Biochemist: The site on this SnoaL-like domain-containing protein from Cercospora combines a helix, bearing both oily and acidic side chains, with a neighboring strand. How can a small helical binder cover the nonpolar surface while satisfying the polar groups around it?

The target sequence is: MTNPIDEITQRWERDVQEIKTAVDRMIDAMNKDTFTLDNPQVYETHDIKAFQATHPFWSSQKVFTFDGYIEGYHSYRGHYTEYFIRITENIVNYVDDTHADCHINYEAHNAPPGLIRPGVCVLTFHKKDGKWLCTSLATLNGMEPDDRCSKGAFCL

The starting minibinder is: MSRRIREELEEAERLAREAPDSSYAPLVRMLRSYFETHEVRSSEEDSLVERLREVAAKIAAAIRR

Computed backbone of the complex, before any changes:
């Protein structure tokens, strides 16, 4: 007979690991320049239709779709071809068994070459049909990225 | 919620605040929510207290790492 504490702990472990793995998969796709809609590391980790991205550098009401977000990424990476993201901390904060937020500290590298820019973002995840999918990204840093590449939905 | 369960939850919560992996705080919050919404039978109390102590020990081991 399973103790309820064991059931809760095991569910927590599975969900936290699935969410962390999803974050690692999407960042890996960005770092390998394979962040495209036909990549499983992308379409298995996002709720494409529901996805929203927001940034503090524009109006707080400006909301970008996944298409805008992915276009912004490719414009940025096309300009800074050695750009990569290192996650330095990922805290999964449960709201309930279908909703969690990831609080991520990261470093954005080589945009421009040689720069290391620390940043903070929140990824929201919802469990849909048994899978944890990212439904939003909110960038929380107070400094604008490079203007030439970053006026779109992508601001990491 | 019994005093014994509350005391063990409070210890786990304290340890979760100190832990380098702050993911433990959501775990302990889920455990508190469970005990705030479910009655514990007296026949189950000793087992549940022991399991909560094991959760606390897991967090404490993570702090020492």
């Amino acid at each position: 007979m399973t103790n309820p504490i064991d059931e809760i702990t095991q569910r927590w472990e599975r969900d936290v690991q699935e969410i962390k793995t999803a974050v690692d998969r999407m960042i890996d796709a960005m770092n390998k320049d394979t962040f495209t809609l036909d990549n499983p590391q992308v379409y298995e980790t996002h709720d494409i239709k529901a996805f929203q991205a927001t940034h503090p550098f524009w109006s707080s009401q400006k909301v970008f779709t996944f298409d805008g977000y992915i276009e912004g990424y490719h414009s940025y990476r096309g300009h800074y071809t050695e750009y990569f993201i290192r996650i330095t901390e990922n805290i999964v904060n449960y709201v309930d068994d279908t909703h969690a937020d990831c609080h991520i500290n990261y470093e954005a590298h080589n945009a421009p070459p040689g720069l290391i820019r620390p940043g903070v973002c929140v990824l929201t995840f919802h469990k849909k049909d048994g899978k944890w999918l990212c439904t939003s990204l909110a960038t929380l840093n107070g400094m604008e990225p490079d203007d030439r590449c970053s006026k779109g939905a992508f601001c990491l | 919620m019994s005093r014994r369960i509350r005391e063990e939850l409070e210890e786990a919560e304290r340890l979760a605040r100190e832990a380098p992996d702050s993911s433990y705080a959501p775990l302990v919050r889920m455990l508190r929510s469970y005990f705030e919404t479910h009655e514990v039978r007296s026949s189950e109390e000793d087992s549940l207290v022991e399991r909560l102590r094991e959760v606390a020990a897991k967090i404490a081991a993570a702090i020492r790492r």

Structural biologist: Initially, the binder's second and third helices gather around target P4, I5, I8 and W12, with salt bridges to D6 and E13, and the second also reaches the strand. All structures here, and all gains, losses and ties, come from computation rather than measurement. Each step's replacements are made in the binder and compared with the reference, the best design so far.

Biochemist: What happens with S23W and L27Y?

Structural biologist: Predicted affinity falls sharply. In the reference, binder S23 makes a backbone hydrogen bond to target W12, and L27 rests against target T9 and W12. Larger rings may crowd this area, but the variant has no reliable pose to confirm that.

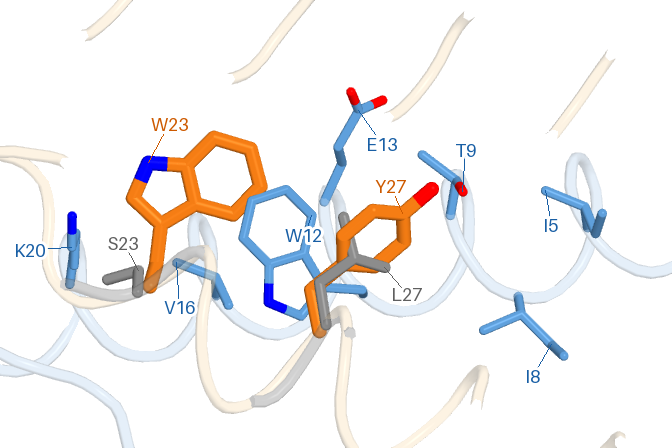
S23W and L27Y, overlaid on the reference pose near target T9 and W12, with old side chains gray, new ones orange and target residues blue. These views use one predicted model apiece and draw its polar contacts as dashes; a bond that most other predictions lack is treated as absent in the text.

Biochemist: And F35H, S47A and L48F?

Structural biologist: That design is predicted to bind much worse, with no dependable placement. Binder F35 and L48 both cover target I5, and L48 also meets P4, while S47 only grazes target N3. A more polar histidine or a bulkier phenylalanine could disturb this nonpolar cluster.

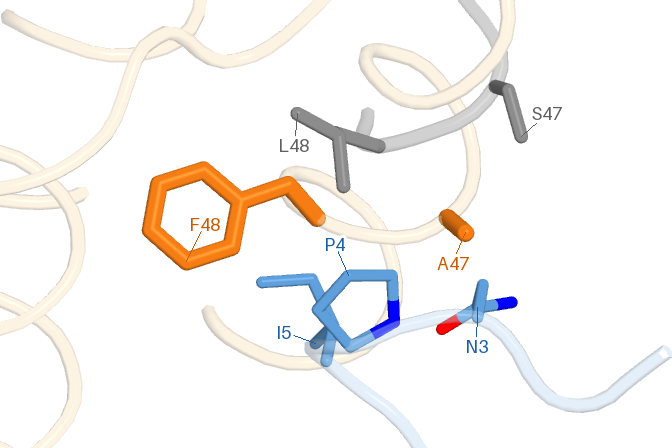
L48F and S47A beside target N3, P4 and I5.

Biochemist: What about F35W, L48A and K58L?

Structural biologist: The predicted effect is strongly negative, and the new contacts are uncertain. Alanine offers less surface to target P4 and I5, tryptophan needs more room, and leucine cannot keep binder K58's salt bridge with target E13. Any of these could contribute.

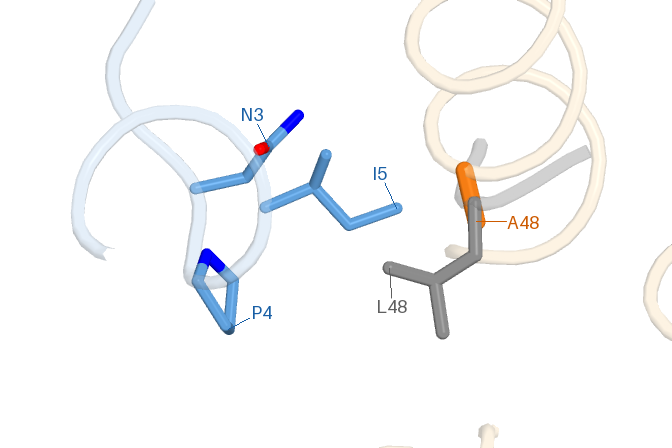
L48A near target N3, P4 and I5.

Biochemist: How do F35L and R51N fare?

Structural biologist: They are predicted to impair binding. Binder L35 still touches target I5. N51 hydrogen-bonds to target N3, but gives up arginine's salt bridge with D6, possibly a poor trade. Elsewhere, binder S23 switches its hydrogen bond from target W12 to V92, and Y34 gains target I5, while L48 and L52 lose target P4 and I5, respectively.

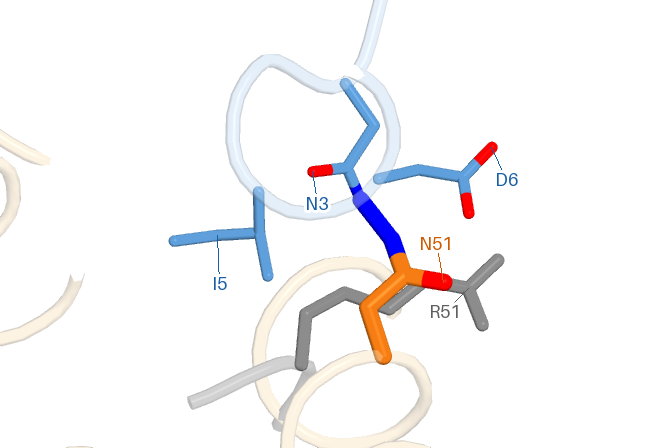
R51N with target N3, I5 and D6.

Biochemist: Suppose the step is L27V, Y34F and L52F.

Structural biologist: Predicted affinity falls. The shorter binder V27 keeps target W12 but no longer reaches T9, and S23 loses its backbone hydrogen bond to W12. Binder F34 and F52 retain their predecessors' partners, so reduced reach at 27 is a plausible cause, though it isn't isolated.

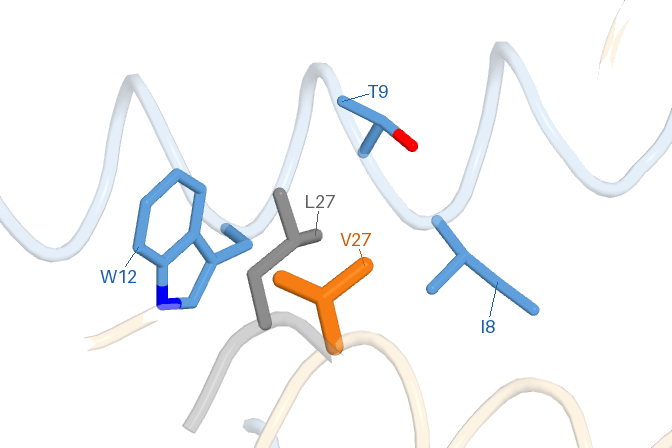
L27V beside target I8, T9 and W12.

Biochemist: What do D21F, M30V and L31F do?

Structural biologist: They make the design far less likely to bind, by the model, leaving its position unresolved. Binder M30 spans target I8, W12 and Y94, which valine may be too short to do. Phenylalanine might crowd binder L31's place against target I5 and I8. Binder D21, in a loop, hardly meets the target.

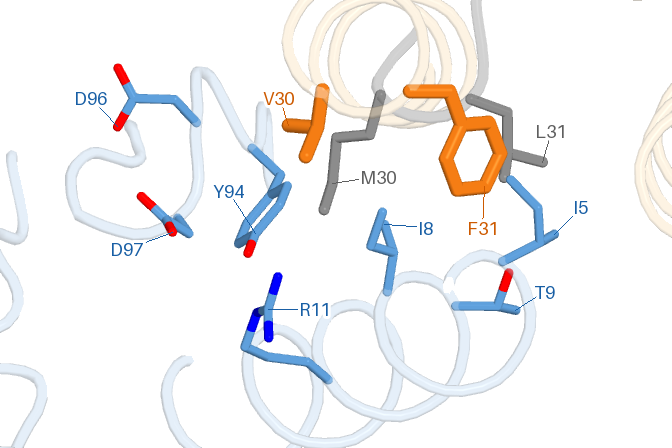
M30V and L31F among target I5, I8 and Y94.

Biochemist: And P20N, L27M and R29K?

Structural biologist: Predicted binding is essentially unchanged, so the reference stays. Binder M27 preserves leucine's contacts with target T9 and W12, as suits a flexible nonpolar chain of similar size. K29 loses arginine's hydrogen bond to target N93 without an evident net cost. Binder position 20 has no lasting contact either way.

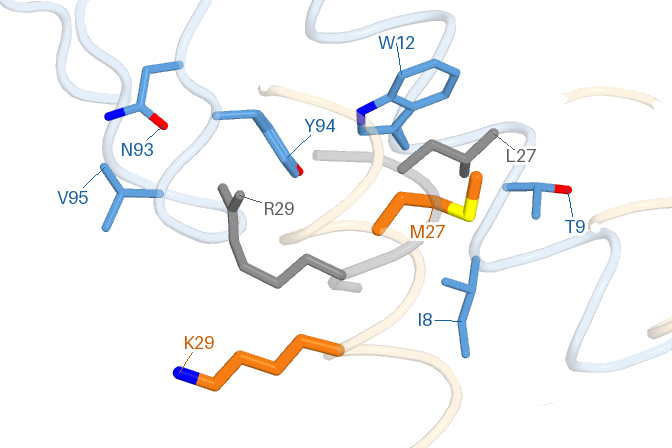
L27M and R29K with target T9, W12 and N93.

Biochemist: Where do Y24W, L31R and S47T lead?

Structural biologist: To much worse predicted binding, without a trustworthy pose. Arginine brings a charge to where binder L31 meets target I5 and I8, which is probably costly. Tryptophan also enlarges binder Y24's ring beside target W12, so the cause remains open.

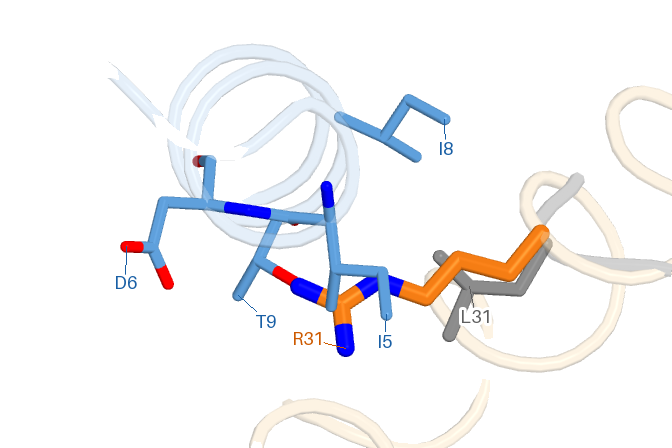
L31R overlaid on the reference pose, near target I5 and I8.

Biochemist: How about L27F, Y34V and R51K?

Structural biologist: The predicted effect is large and negative, and no clear arrangement emerges. Lysine keeps the charge that binder R51 offers target D6, although with different geometry. Valine removes the ring covering target P4 and I8, and phenylalanine may fit poorly against target T9 and W12.

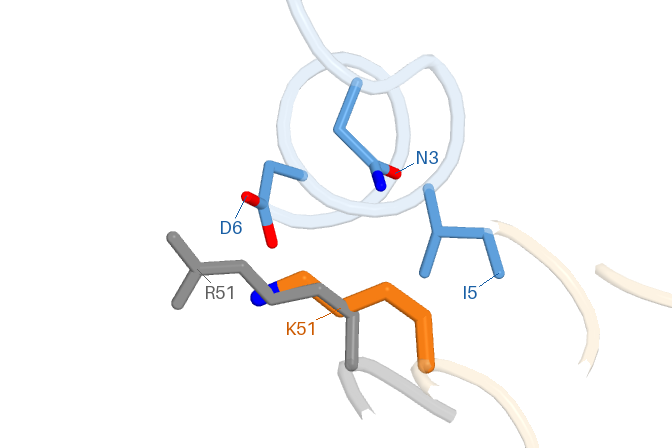
R51K near target N3, I5 and D6.

Biochemist: What comes of D21V, M30I and Y34I?

Structural biologist: Predicted affinity drops steeply, and the docking is uncertain. Isoleucine is nonpolar, but lacks both methionine's reach across target I8, W12 and Y94 and tyrosine's broad face over P4. These replacements all branch close to the backbone, which might also strain the second helix or its preceding loop.

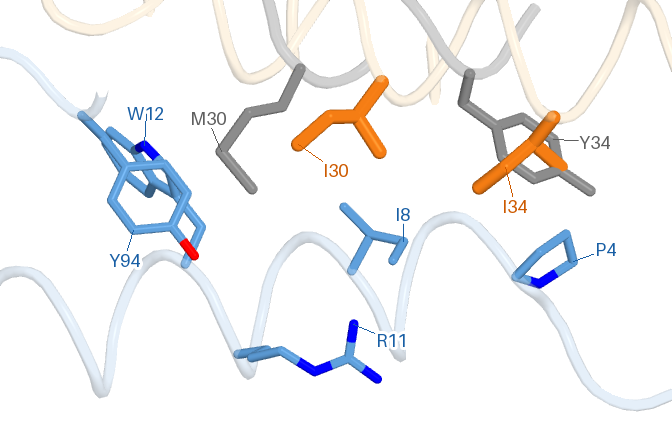
M30I and Y34I with target P4, I8, W12 and Y94.

Biochemist: And Y24M with L31K?

Structural biologist: The pair is predicted to impair binding severely. There is no credible complex to inspect, but lysine, like arginine earlier, puts a charge at binder 31, facing target I5 and I8. Methionine also takes away the ring lying against target W12.

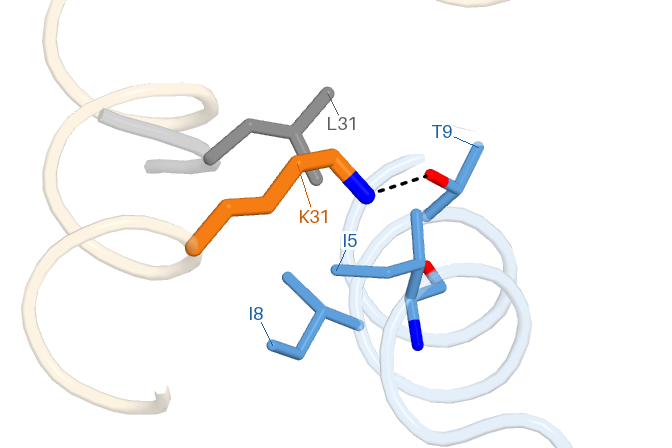
L31K beside target I5, I8 and T9.

Biochemist: What is the result of L27H, R29S and L48S?

Structural biologist: The design is predicted to bind far worse and finds no settled pose. Polar groups replace the leucines covering target W12 and I5, probably weakening the hydrophobic packing. Serine also seems too short for binder R29's hydrogen bond to target N93, though losing that was tolerable with lysine.

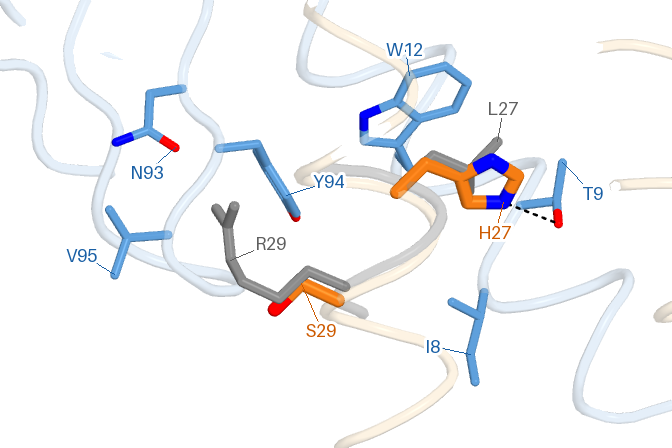
L27H and R29S near target T9, W12 and N93.

Biochemist: What about L27E and V55E?

Structural biologist: By the model, binding becomes much less likely, with no well-defined interface. Binder L27 lies against target T9 and W12, and V55 skims target I5 and T9. Glutamates there could be expensive to strip of water, and might be repelled by the acidic target helix.

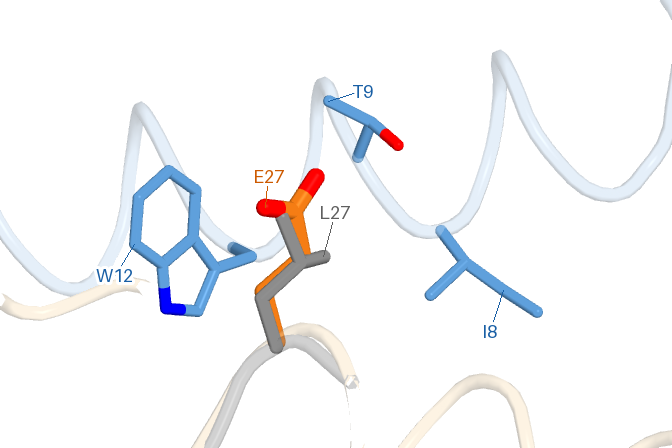
L27E overlaid on the reference pose, beside target I8, T9 and W12.

Biochemist: Take L31M, Y34I and R51T.

Structural biologist: Their predicted effect is heavily negative, and the pose is unreliable. Threonine cannot form binder R51's salt bridge with target D6, and isoleucine again removes the ring over target P4 and I8. With those changes alongside it, methionine at binder 31 can't be judged separately.

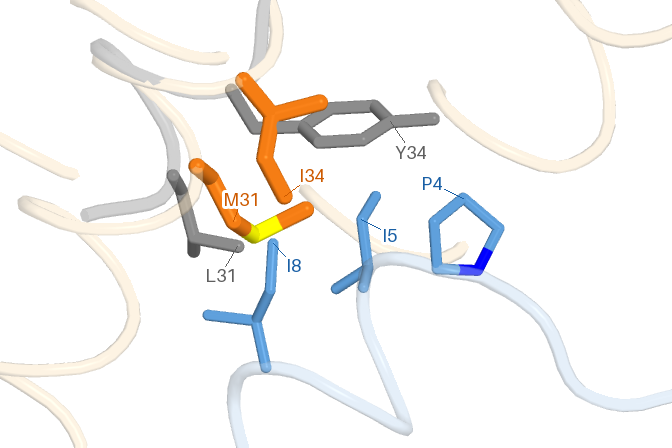
Y34I and L31M overlaid on the reference pose, near target P4, I5 and I8.

Biochemist: How do Y24N, Y34F and L52M turn out?

Structural biologist: Predicted affinity falls a long way, and the contacts can't be assigned. Binder F34 kept target P4 and I8 in an earlier step, and methionine remains nonpolar beside target I5. That makes the small, polar N24 a suspect, since it replaces a ring against target W12.

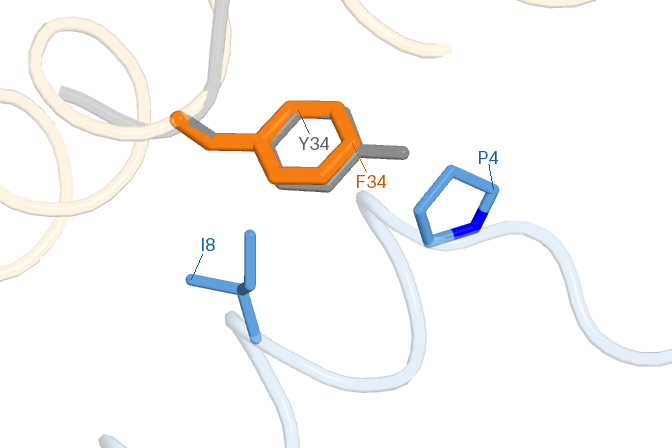
Y34F overlaid on the reference pose, with target P4 and I8.

Biochemist: And S22P, L31I and S47E?

Structural biologist: These are predicted to improve binding, and all are carried into a new reference. The contacts don't explain the gain. Binder P22 meets target I91 as serine did, and E47 still only brushes target N3. I31 keeps target I5 but loses I8, while binder L52 loses I5. Proline may help organize the start of the second helix.

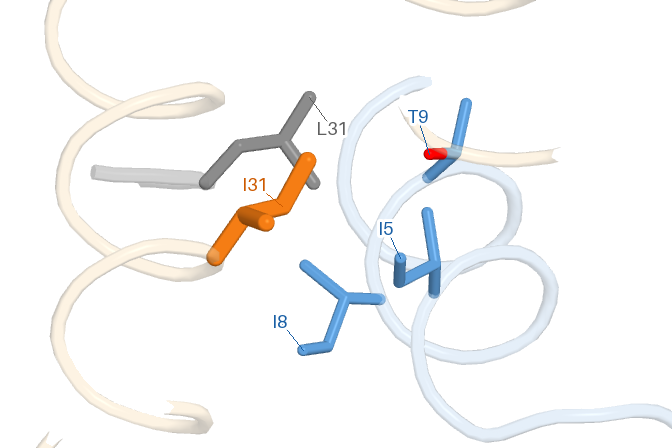
L31I near target I5, I8 and T9.

Biochemist: On that reference, what do Y24F and P26G do?

Structural biologist: Predicted affinity rises greatly, and both join the reference. Binder F24 stays against target W12, while G26 largely gives up proline's contact with target Y94. Binder S23 gains a backbone-to-backbone hydrogen bond with target V92, R29 bonds to the backbone of target Y94, and M30 gains target D96 while losing I8. Removing proline's ring may let the helix settle against the strand, but losing tyrosine's hydroxyl could matter too.

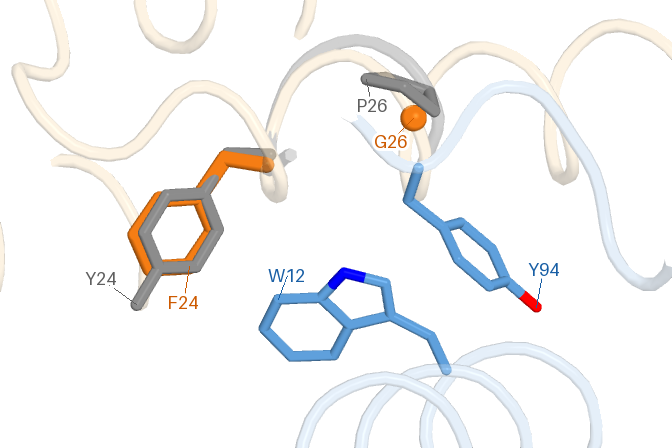
P26G and Y24F with target W12 and Y94.

Biochemist: What happens with F24L, R29V and R51P?

Structural biologist: That variant is predicted to bind worse. Binder L24 still touches target W12, but V29 loses arginine's hydrogen bonds to the backbone of target Y94 and V95. P51 keeps target N3 and I5 without the D6 salt bridge, and may distort its helix. Binder L48 gains target N3, apparently too little compensation.

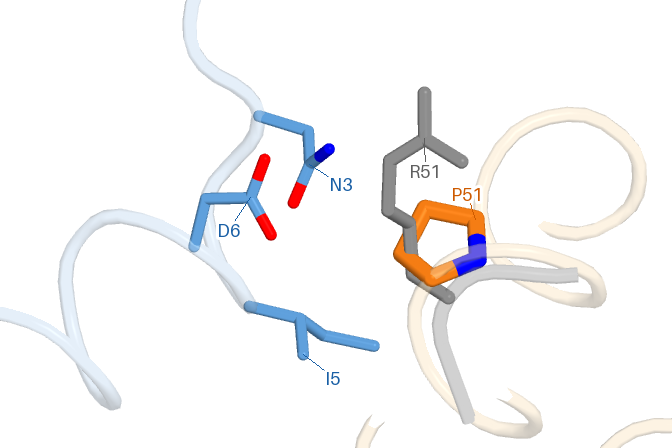
R51P beside target N3, I5 and D6.

Biochemist: Which design is best overall?

Structural biologist: The one carrying S22P, Y24F, P26G, L31I and S47E. It is predicted to bind far better than the start, with a confidently modelled interface.

Its sequence is: MSRRIREELEEAERLAREAPDPSFAGLVRMIRSYFETHEVRSSEEDELVERLREVAAKIAAAIRR

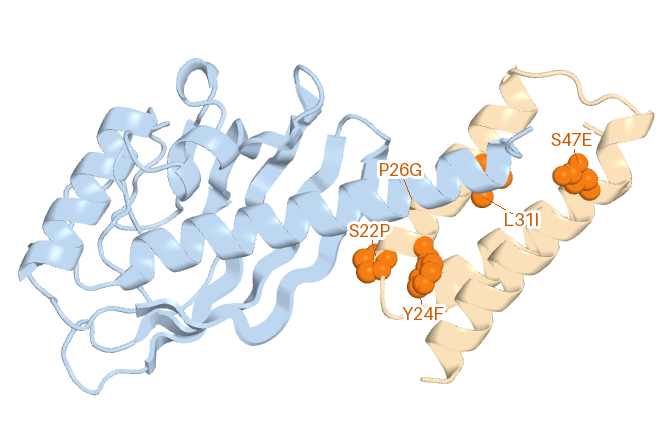
The final complex, with the target pale blue, the binder pale orange and side chains that differ from the start as orange spheres.

Biochemist: So what does this target want from a binder?

Structural biologist: The predictions favor nonpolar cover for its helix, bordered by polar contacts, although the replacements came in groups and individual preferences are inferences. Target W12 is best served by phenylalanine at binder 24 and leucine or methionine at 27. Binder I31, Y34, F35, L48 and L52 cover the patch formed by target P4, I5 and I8, while R51 and K58 supply positive charge for target D6 and E13.

Along the strand, the favored combination has binder P22 against target I91, a tiny residue at 26, S23 and R29 bonding to the target backbone, and a long methionine at 30. The predictions argue against charges or rings at binder 27 and 31, short branched side chains at 30 and 34, and giving up the arginine at 51.